The binder covered a largely helical surface of a putative NTE family protein from Fundidesulfovibrio, where leucines, valines and aromatic rings lay among a few charged side chains.

The target's sequence was: MSSSTETKPDTSSCAYADYLEVLRELPLFGGVPLDVCKVLAYLSVAETHQPGDYLIRQGETADAFHYLSCGRVEVMRQTGGEAVVLKTLEQGDSLGGLALILGGRANFSVRAVEETVSMALTRDKFLKTVKRFPELEPALLQALAAHVLDWEERFMTRRPDAVQAMGGDLGLTLF

The starting design, a 70-residue minibinder, was: SKKESKELINELKSRFDKRYKEYQELKRAVEADGGKDKAAVKELKNFKGFLFTMGQLIDAMEYFFKVAHQ

The predicted pose of the binder on its target:
């Protein structure tokens, strides 16, 4: 029996944020020129997930950046027994930024707990954009370096919070 | 530029090496005390976590630099 709640997502309620502006404000893309951000926004694809759907499965290739336009997801990890929910992400959150750079296998699963719309940018499309726009590489490296240096300074003065904040602040965690 | 990106990565590696030496000094002090100062033991664990993450980020930057230029 199909859910009677499987209606077309209401993109007007999920479209409060201009995705191009979101990309430009992310620390990872802070030095990226506007015309390049427009290309990245154009190459990103809206995905709709129903409750229980997985955006990412632990152990599978993690090869996309995700921005949550609306909805809510749980980040979970299984190390032997049942999966443990580590974190909840909502509208405005992003994940998988380091997957664009490194690739690799997901260390976590990400599952929708309500109807969720995300904008996804695959690593393949991202890397093709880097080749097309050579200025993207130094802009990304500068953004990463600035964050590492800021994180180092915060660690040297406040210590316990620096390790946990690095990935979350930039959406750079490799899942 | 390519030269500027390499210099940036090398600068971060140099900073990592400096922090690693500081970690080793703390580790030796904690070991000499037999781990009796619990605050120092916790600080050592936090410092180790910091270095691990910093090293992974520098490695990611190095890998991305290579992919972007070949």
């Amino acid at each position: 029996m199909s859910s009677s709640t499987e209606t077309k997502p209401d993109t007007s309620s999920c479209a409060y944020a201009d995705y191009l502006e979101v990309l430009r404000e992310l620390p990872l893309f802070g030095g990226v020129p506007l015309d390049v951000c427009k290309v990245l926004a154009y190459l990103s694809v809206a995905e709709t997930h129903q409750p229980g759907d997985y955006l990412i499965r632990q152990g599978e290739t993690a090869d996309a950046f995700h921005y949550l336009s609306c909805g809510r997801v749980e980040v979970m990890r299984q190390t032997g027994g049942e999966a443990v929910v580590l974190k909840t992400l909502e509208q405005g959150d992003s994940l998988g930024g380091l997957a664009l750079i490194l690739g690799g296998r997901a260390n976590f699963s990400v599952r929708a707990v309500e109807e969720t719309v995300s904008m996804a940018l695959t690593r393949d499309k991202f890397l093709k954009t880097v080749k097309r726009f050579p200025e993207l590489e130094p802009a990304l490296l500068q953004a990463l370096a600035a964050h590492v240096l800021d994180w180092e300074e915060r660690f040297m003065t406040r210590r316990p919070d620096a390790v946990q904040a690095m990935g979350g602040d930039l959406g750079l965690t490799l899942f | 530029s390519k030269k500027e990106s390499k210099e940036l990565i090398n600068e971060l590696k140099s900073r990592f090496d400096k922090r690693y030496k500081e970690y080793q000094e703390l580790k030796r002090a904690v070991e000499a005390d037999g781990g009796k100062d619990k605050a120092a033991v916790k600080e050592l664990k936090n410092f180790k976590g910091f270095l691990f993450t910093m090293g992974q980020l520098i490695d990611a930057m190095e890998y991305f630099f290579k992919v972007a230029h070949q």

The binder's second helix ran from target Phe155 and Trp151 to a hydrophobic patch around Ile101 and Leu141, while its first helix reached target Glu137 and Glu152. Below, residues numbered up to 70 are the binder's and all higher ones the target's. All structures and outcomes were computed from models of the interface, and none was measured. Each trial modified the best design so far, the incumbent, and was compared with it.

The first trial, I9W/N46F, enlarged Ile9, which grazed target Leu141, and Asn46, which skirted Phe155, Pro160 and Val163. Computed binding fell sharply. Trp9 met Leu141 and Phe46 met Val163, but the binder shifted, parting Ser5 from Glu137 and Met61 from Leu141 and Ala145. The added bulk may have unseated the helices.

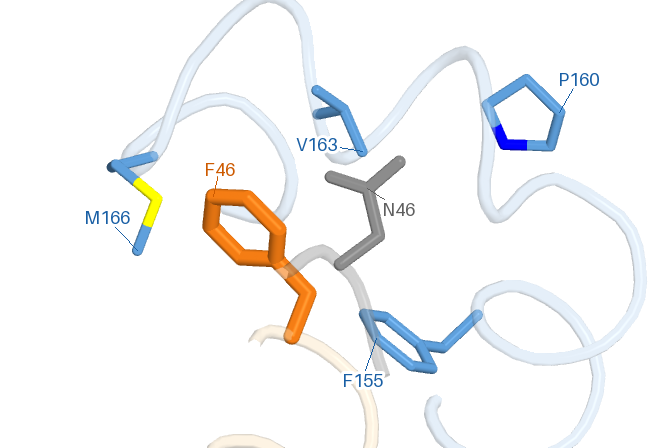
N46F is shown with the old side chain in gray, the new in orange, and target Phe155, Pro160, Val163 and Met166 in blue. Here and below, any dashes link polar atoms that lie close in one sampled model; the text goes by what most predictions agree on, which may be fewer bonds.

N46M/F50Y changed Asn46 again, along with Phe50, which lay against target Trp151, Glu152 and Phe155. The pair was predicted to diminish binding greatly. Met46 reached Val163, and Tyr50 kept the ring's partners while adding a hydrogen bond to Glu152. These contacts did not explain the loss, though burying a hydroxyl can be costly.

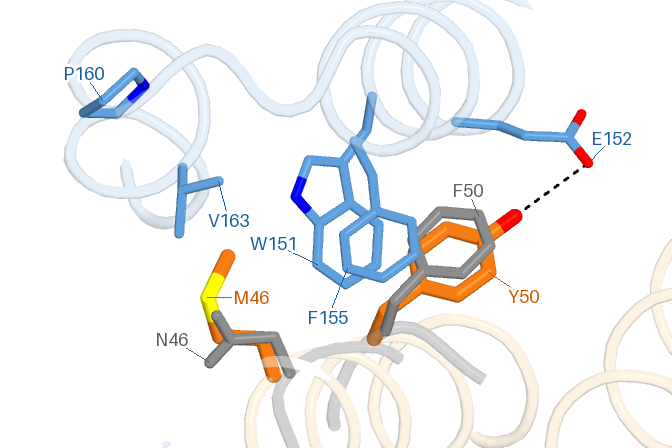
F50Y and N46M are shown with target Trp151, Glu152, Phe155 and Val163.

F47Y/F52K altered Phe47, which rested on target Phe155, and Phe52, which had no lasting partner. Computed binding went up, making this the incumbent. Tyr47 stayed on Phe155, Lys52 made no steady contact, and Leu12 gained Val148. Lysine may have suited an exposed position better, but neither substitution was tested alone.

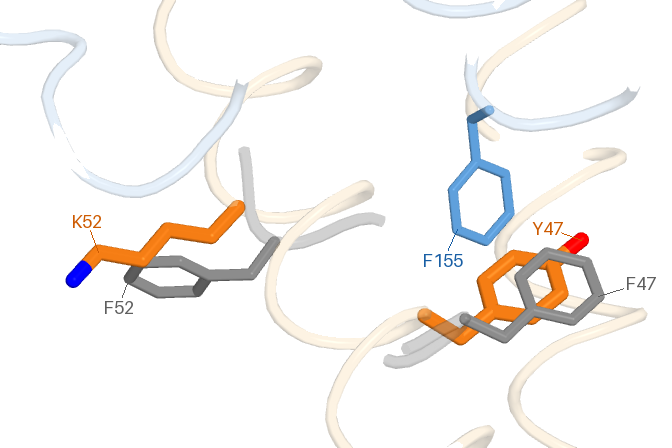
F47Y and F52K are shown with target Phe155.

In S5D/R15Q, the old serine had hydrogen-bonded to target Glu137, and the arginine had touched Leu149 and formed a salt bridge with Glu152. The change was expected to hurt binding badly. No reliable bound arrangement emerged, so repulsion between Asp5 and Glu137 was only a plausible cause.

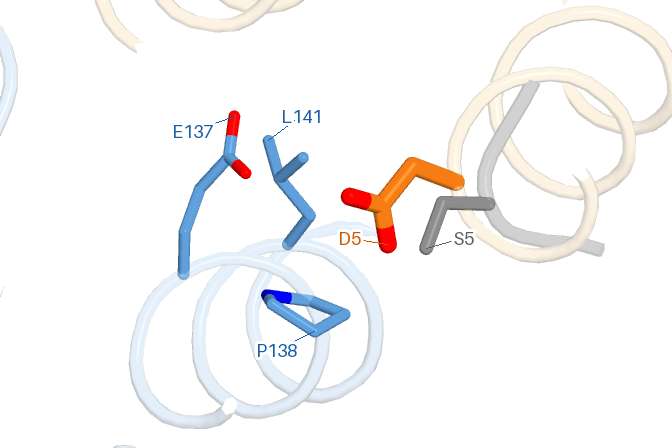
S5D is shown near target Glu137, Pro138 and Leu141.

M61W replaced a methionine nestled among target Leu141, Leu144 and Ala145. Computed binding went down. Trp61 touched both leucines and hydrogen-bonded to the Leu141 backbone, but lost Ala145, while Ser5 let go of Glu137. A rigid indole probably fitted less well than a flexible chain.

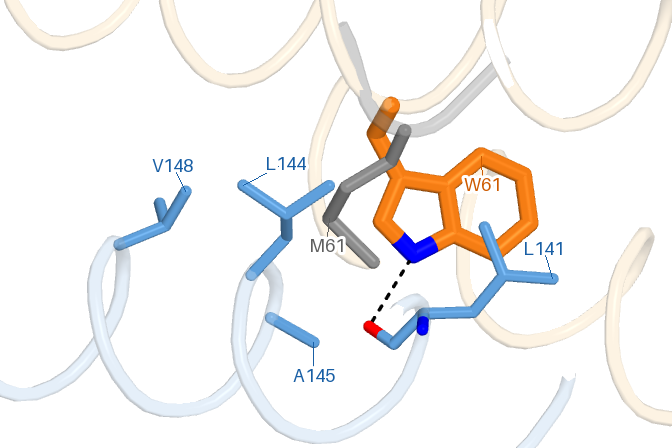
M61W is shown among target Leu141, Leu144, Ala145 and Val148.

Y47F/F65H reverted the tyrosine on target Phe155 and replaced Phe65, which leaned on Leu141. This was predicted to boost binding, and both substitutions were carried forward. Phe47 held Phe155, and His65 hydrogen-bonded to Glu137, although Leu12 lost Val148 and Met61 lost Ala145. A polar ring plausibly suited the nearby carboxylate, but the reversion may also have contributed.

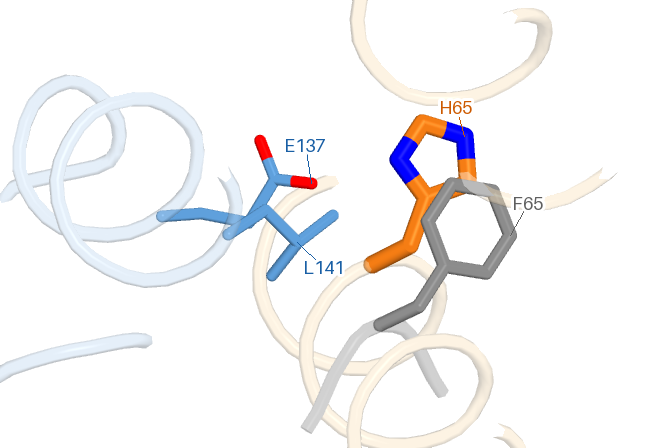
F65H is shown beside target Glu137 and Leu141.

F64I removed a ring that contacted target Ile101, Phe126, Leu127 and Leu140. Computed binding rose, giving a new incumbent. Ile64 gave up Leu127 but added Glu137 and Leu141. The binder shifted, bringing Leu57 onto His147 and Phe175 and Leu12 onto Val148, at the cost of contacts made by Ser5, Leu8 and Ile9. The smaller side chain seemingly let the second helix settle more snugly.

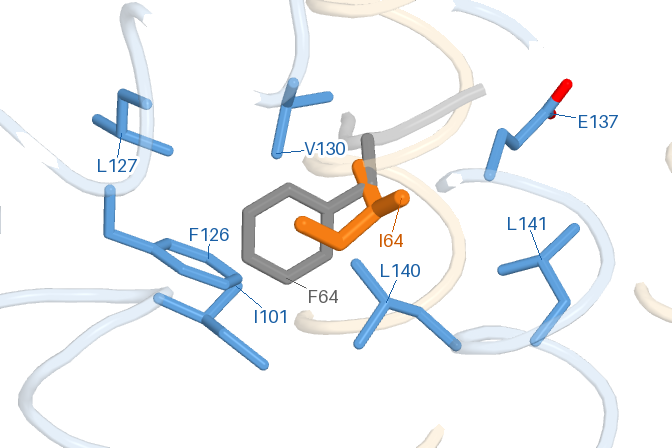
F64I is shown with target Ile101, Phe126, Leu140 and Leu141.

T53I/A60V enlarged Thr53, on target Trp151, and Ala60, on Ile101 and Leu102. Together they were expected to hurt binding. Both kept their partners, Val60 added Leu98 and Ser5 regained Glu137, but Leu57 lost Phe175 and Ile64 lost Phe126. Extra volume may have propped the helix away from the surface.

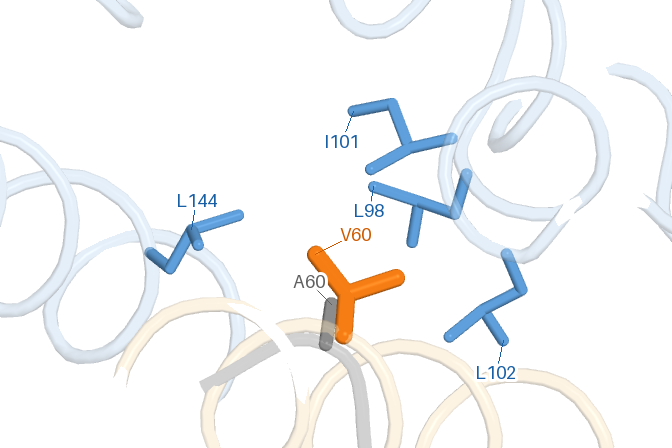
A60V is shown with target Leu98, Ile101, Leu102 and Leu144.

R15G/F47Y removed the arginine spanning target Leu149 and Glu152 and added a hydroxyl to the ring on Phe155. Computed binding held steady, and the incumbent stayed. Gly15 had no stable partner, while Tyr47 kept Phe155. The salt bridge thus seemed dispensable here, casting more suspicion on Asp5 in the earlier S5D/R15Q pair.

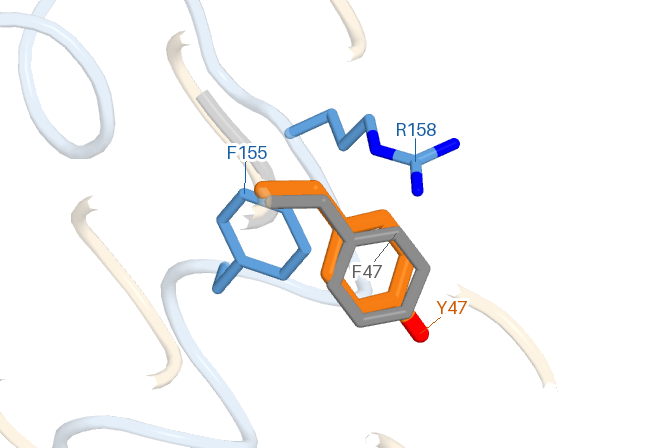
F47Y is shown beside target Phe155 and Arg158.

K42T exchanged a lysine that had no regular contact with the target. Predicted binding was essentially unchanged. Thr42 made none either, suggesting that the position lay outside the interface.

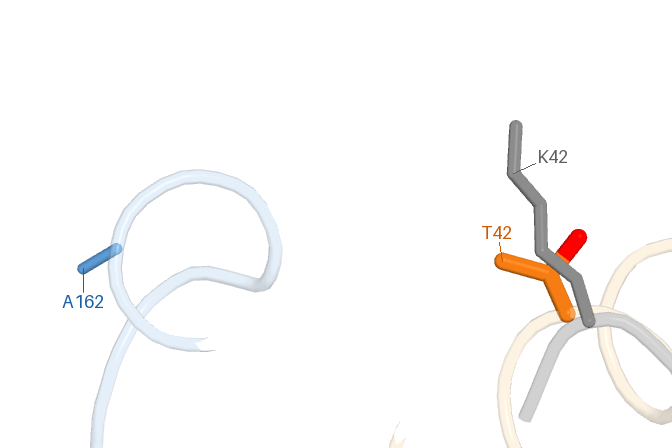
K42T is shown with target Ala162.

L12M/F47M replaced Leu12, against target Ala145 and Val148, and Phe47, against Phe155. The pair was expected neither to help nor to hurt. The methionines preserved those contacts, Met12 added Leu149, and Leu8 reached Gln142. Both sites apparently accepted other hydrophobic shapes.

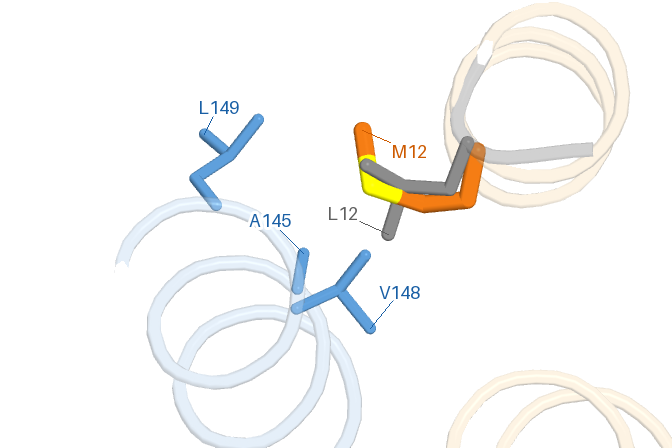
L12M is shown with target Ala145, Val148 and Leu149.

K45A/K52R changed Lys45, which had no steady partner, and Lys52, which by now formed a salt bridge with target Asp169. Computed binding hardly moved. Neither new residue engaged the target, and Leu57 lost Phe175, so this bridge probably contributed little.

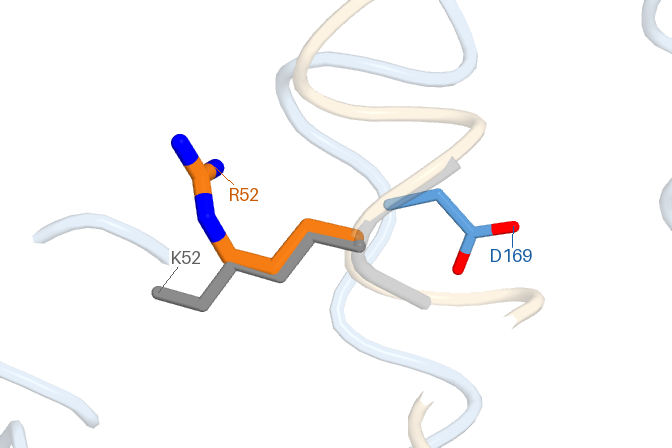
K52R is shown with target Asp169.

L12M alone revisited the leucine on target Ala145 and Val148. It left predicted binding about where it was. Met12 again reached Leu149, and Ala60 gained Leu144, but the extra contacts brought no evident benefit.

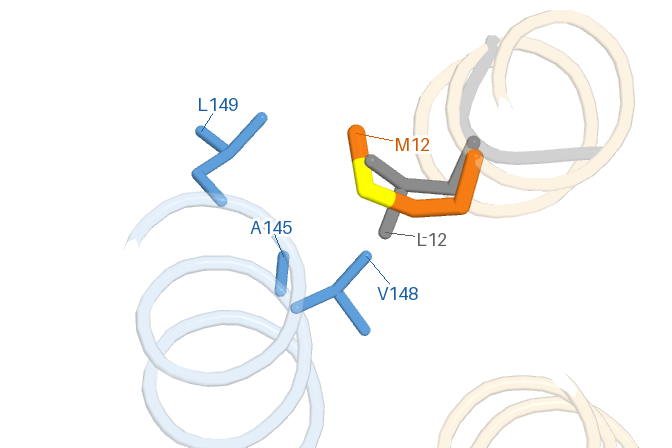
The single substitution L12M is shown against target Ala145, Val148 and Leu149.

T53V/Y63V altered Thr53, on target Trp151, and Tyr63, which touched Ile101 and Leu127 and hydrogen-bonded to Arg123. No appreciable change in binding was predicted. The valines kept the nonpolar contacts, and the lost hydrogen bond may have been offset as Ser5 bonded to Glu137, Gln56 met Leu102 and Ala60 met Leu144.

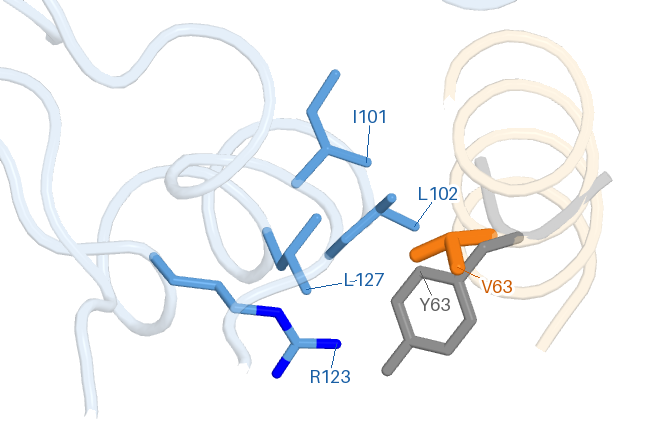
Y63V is shown with target Ile101, Leu102, Arg123 and Leu127.

L8I reshaped a leucine lying on target Leu141 and Ala145. The substitution was predicted to diminish binding. Ile8 only brushed Ala145, and Leu57 lost Phe175, although Thr53 gained Thr173. Branching nearer the backbone probably denied isoleucine the leucine's reach.

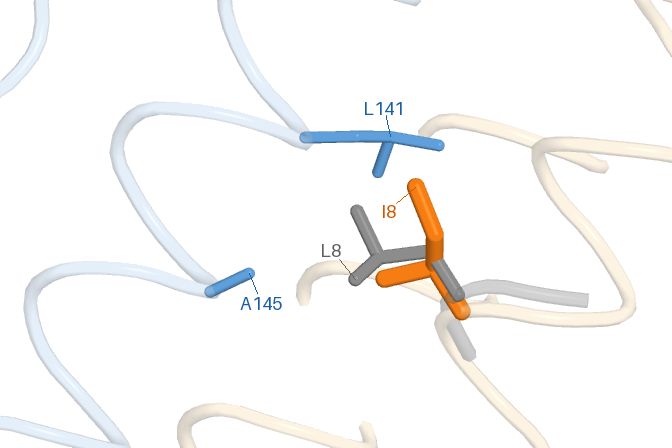
L8I is shown beside target Leu141 and Ala145.

R19K/N46L replaced Arg19, which paired with target Glu152 and touched Met156, and Asn46, now hydrogen-bonded to the Ala165 backbone. Computed binding stayed level. Lys19 touched Glu152 without a salt bridge, while Leu46 lay among Phe155, Arg158, Val163 and Met166. New packing may have balanced the lost polar bonds, hinting that a nonpolar residue at 46 was not in itself the trouble in the first two trials.

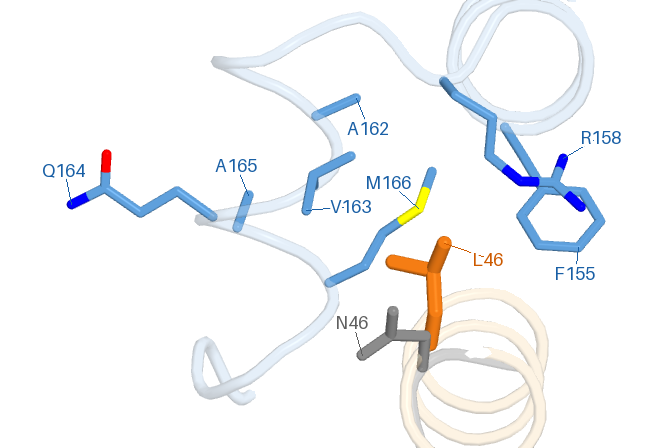
N46L is shown with target Phe155, Arg158, Val163, Ala165 and Met166.

L12R/Q56V changed Leu12, on target Ala145 and Val148, and Gln56, on Leu98. Expected binding was much the same. Arg12 kept both partners, added Leu149 and hydrogen-bonded to the Ala145 backbone, while Val56 only skimmed Leu98 and Leu102. Glu137 traded its bond to His69 for one to Ser5. Arginine's long hydrocarbon stem presumably stood in for leucine.

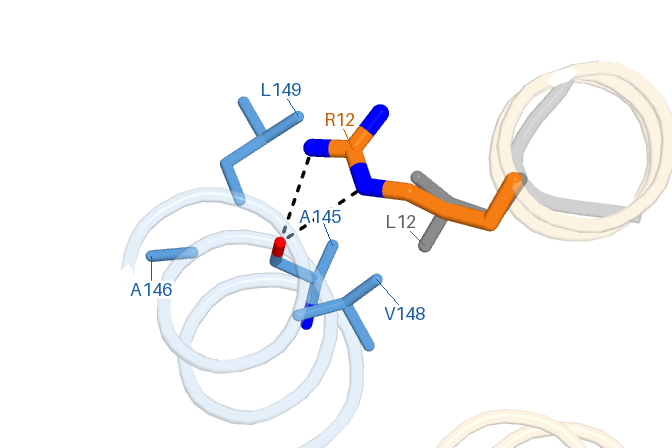
L12R is shown with target Ala145, Ala146, Val148 and Leu149.

The best design was the incumbent from the seventh trial, differing from the start by F52K/F64I/F65H. Its computed binding was far better than the start's, and its interface was predicted with confidence.

Its sequence was: SKKESKELINELKSRFDKRYKEYQELKRAVEADGGKDKAAVKELKNFKGFLKTMGQLIDAMEYIHKVAHQ

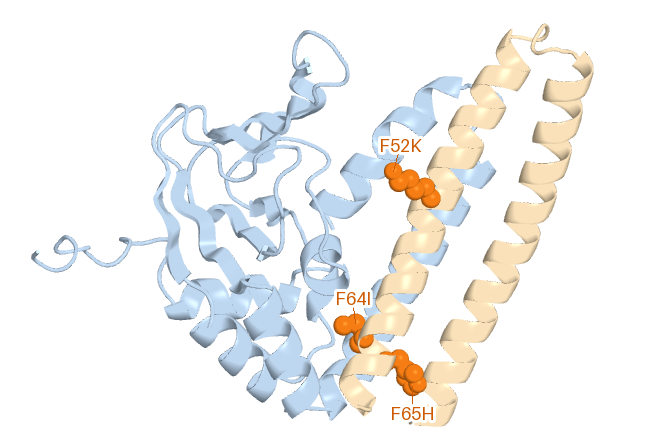
The final complex is shown with the target in pale blue, the binder in pale orange and the changed side chains as orange spheres.

The predictions favored a closely fitted hydrophobic face on the binder's second helix: Phe50 against target Trp151 and Phe155, Met54 and Leu57 on Val148, a small Ala60, a flexible Met61, and isoleucine over phenylalanine at 64. The first helix supported it with Leu8, preferred to isoleucine. Around target Glu137, the favored design offered hydrogen-bonding side chains, His65 and His69. Binder positions 12, 47 and 63 accepted varied side chains that preserved their packing, and individual salt bridges appeared expendable. The predictions argued against tryptophan at 61 and, less certainly because these came in pairs, against an acid at 5, tryptophan at 9, tyrosine at 50 and added bulk at 53 and 60.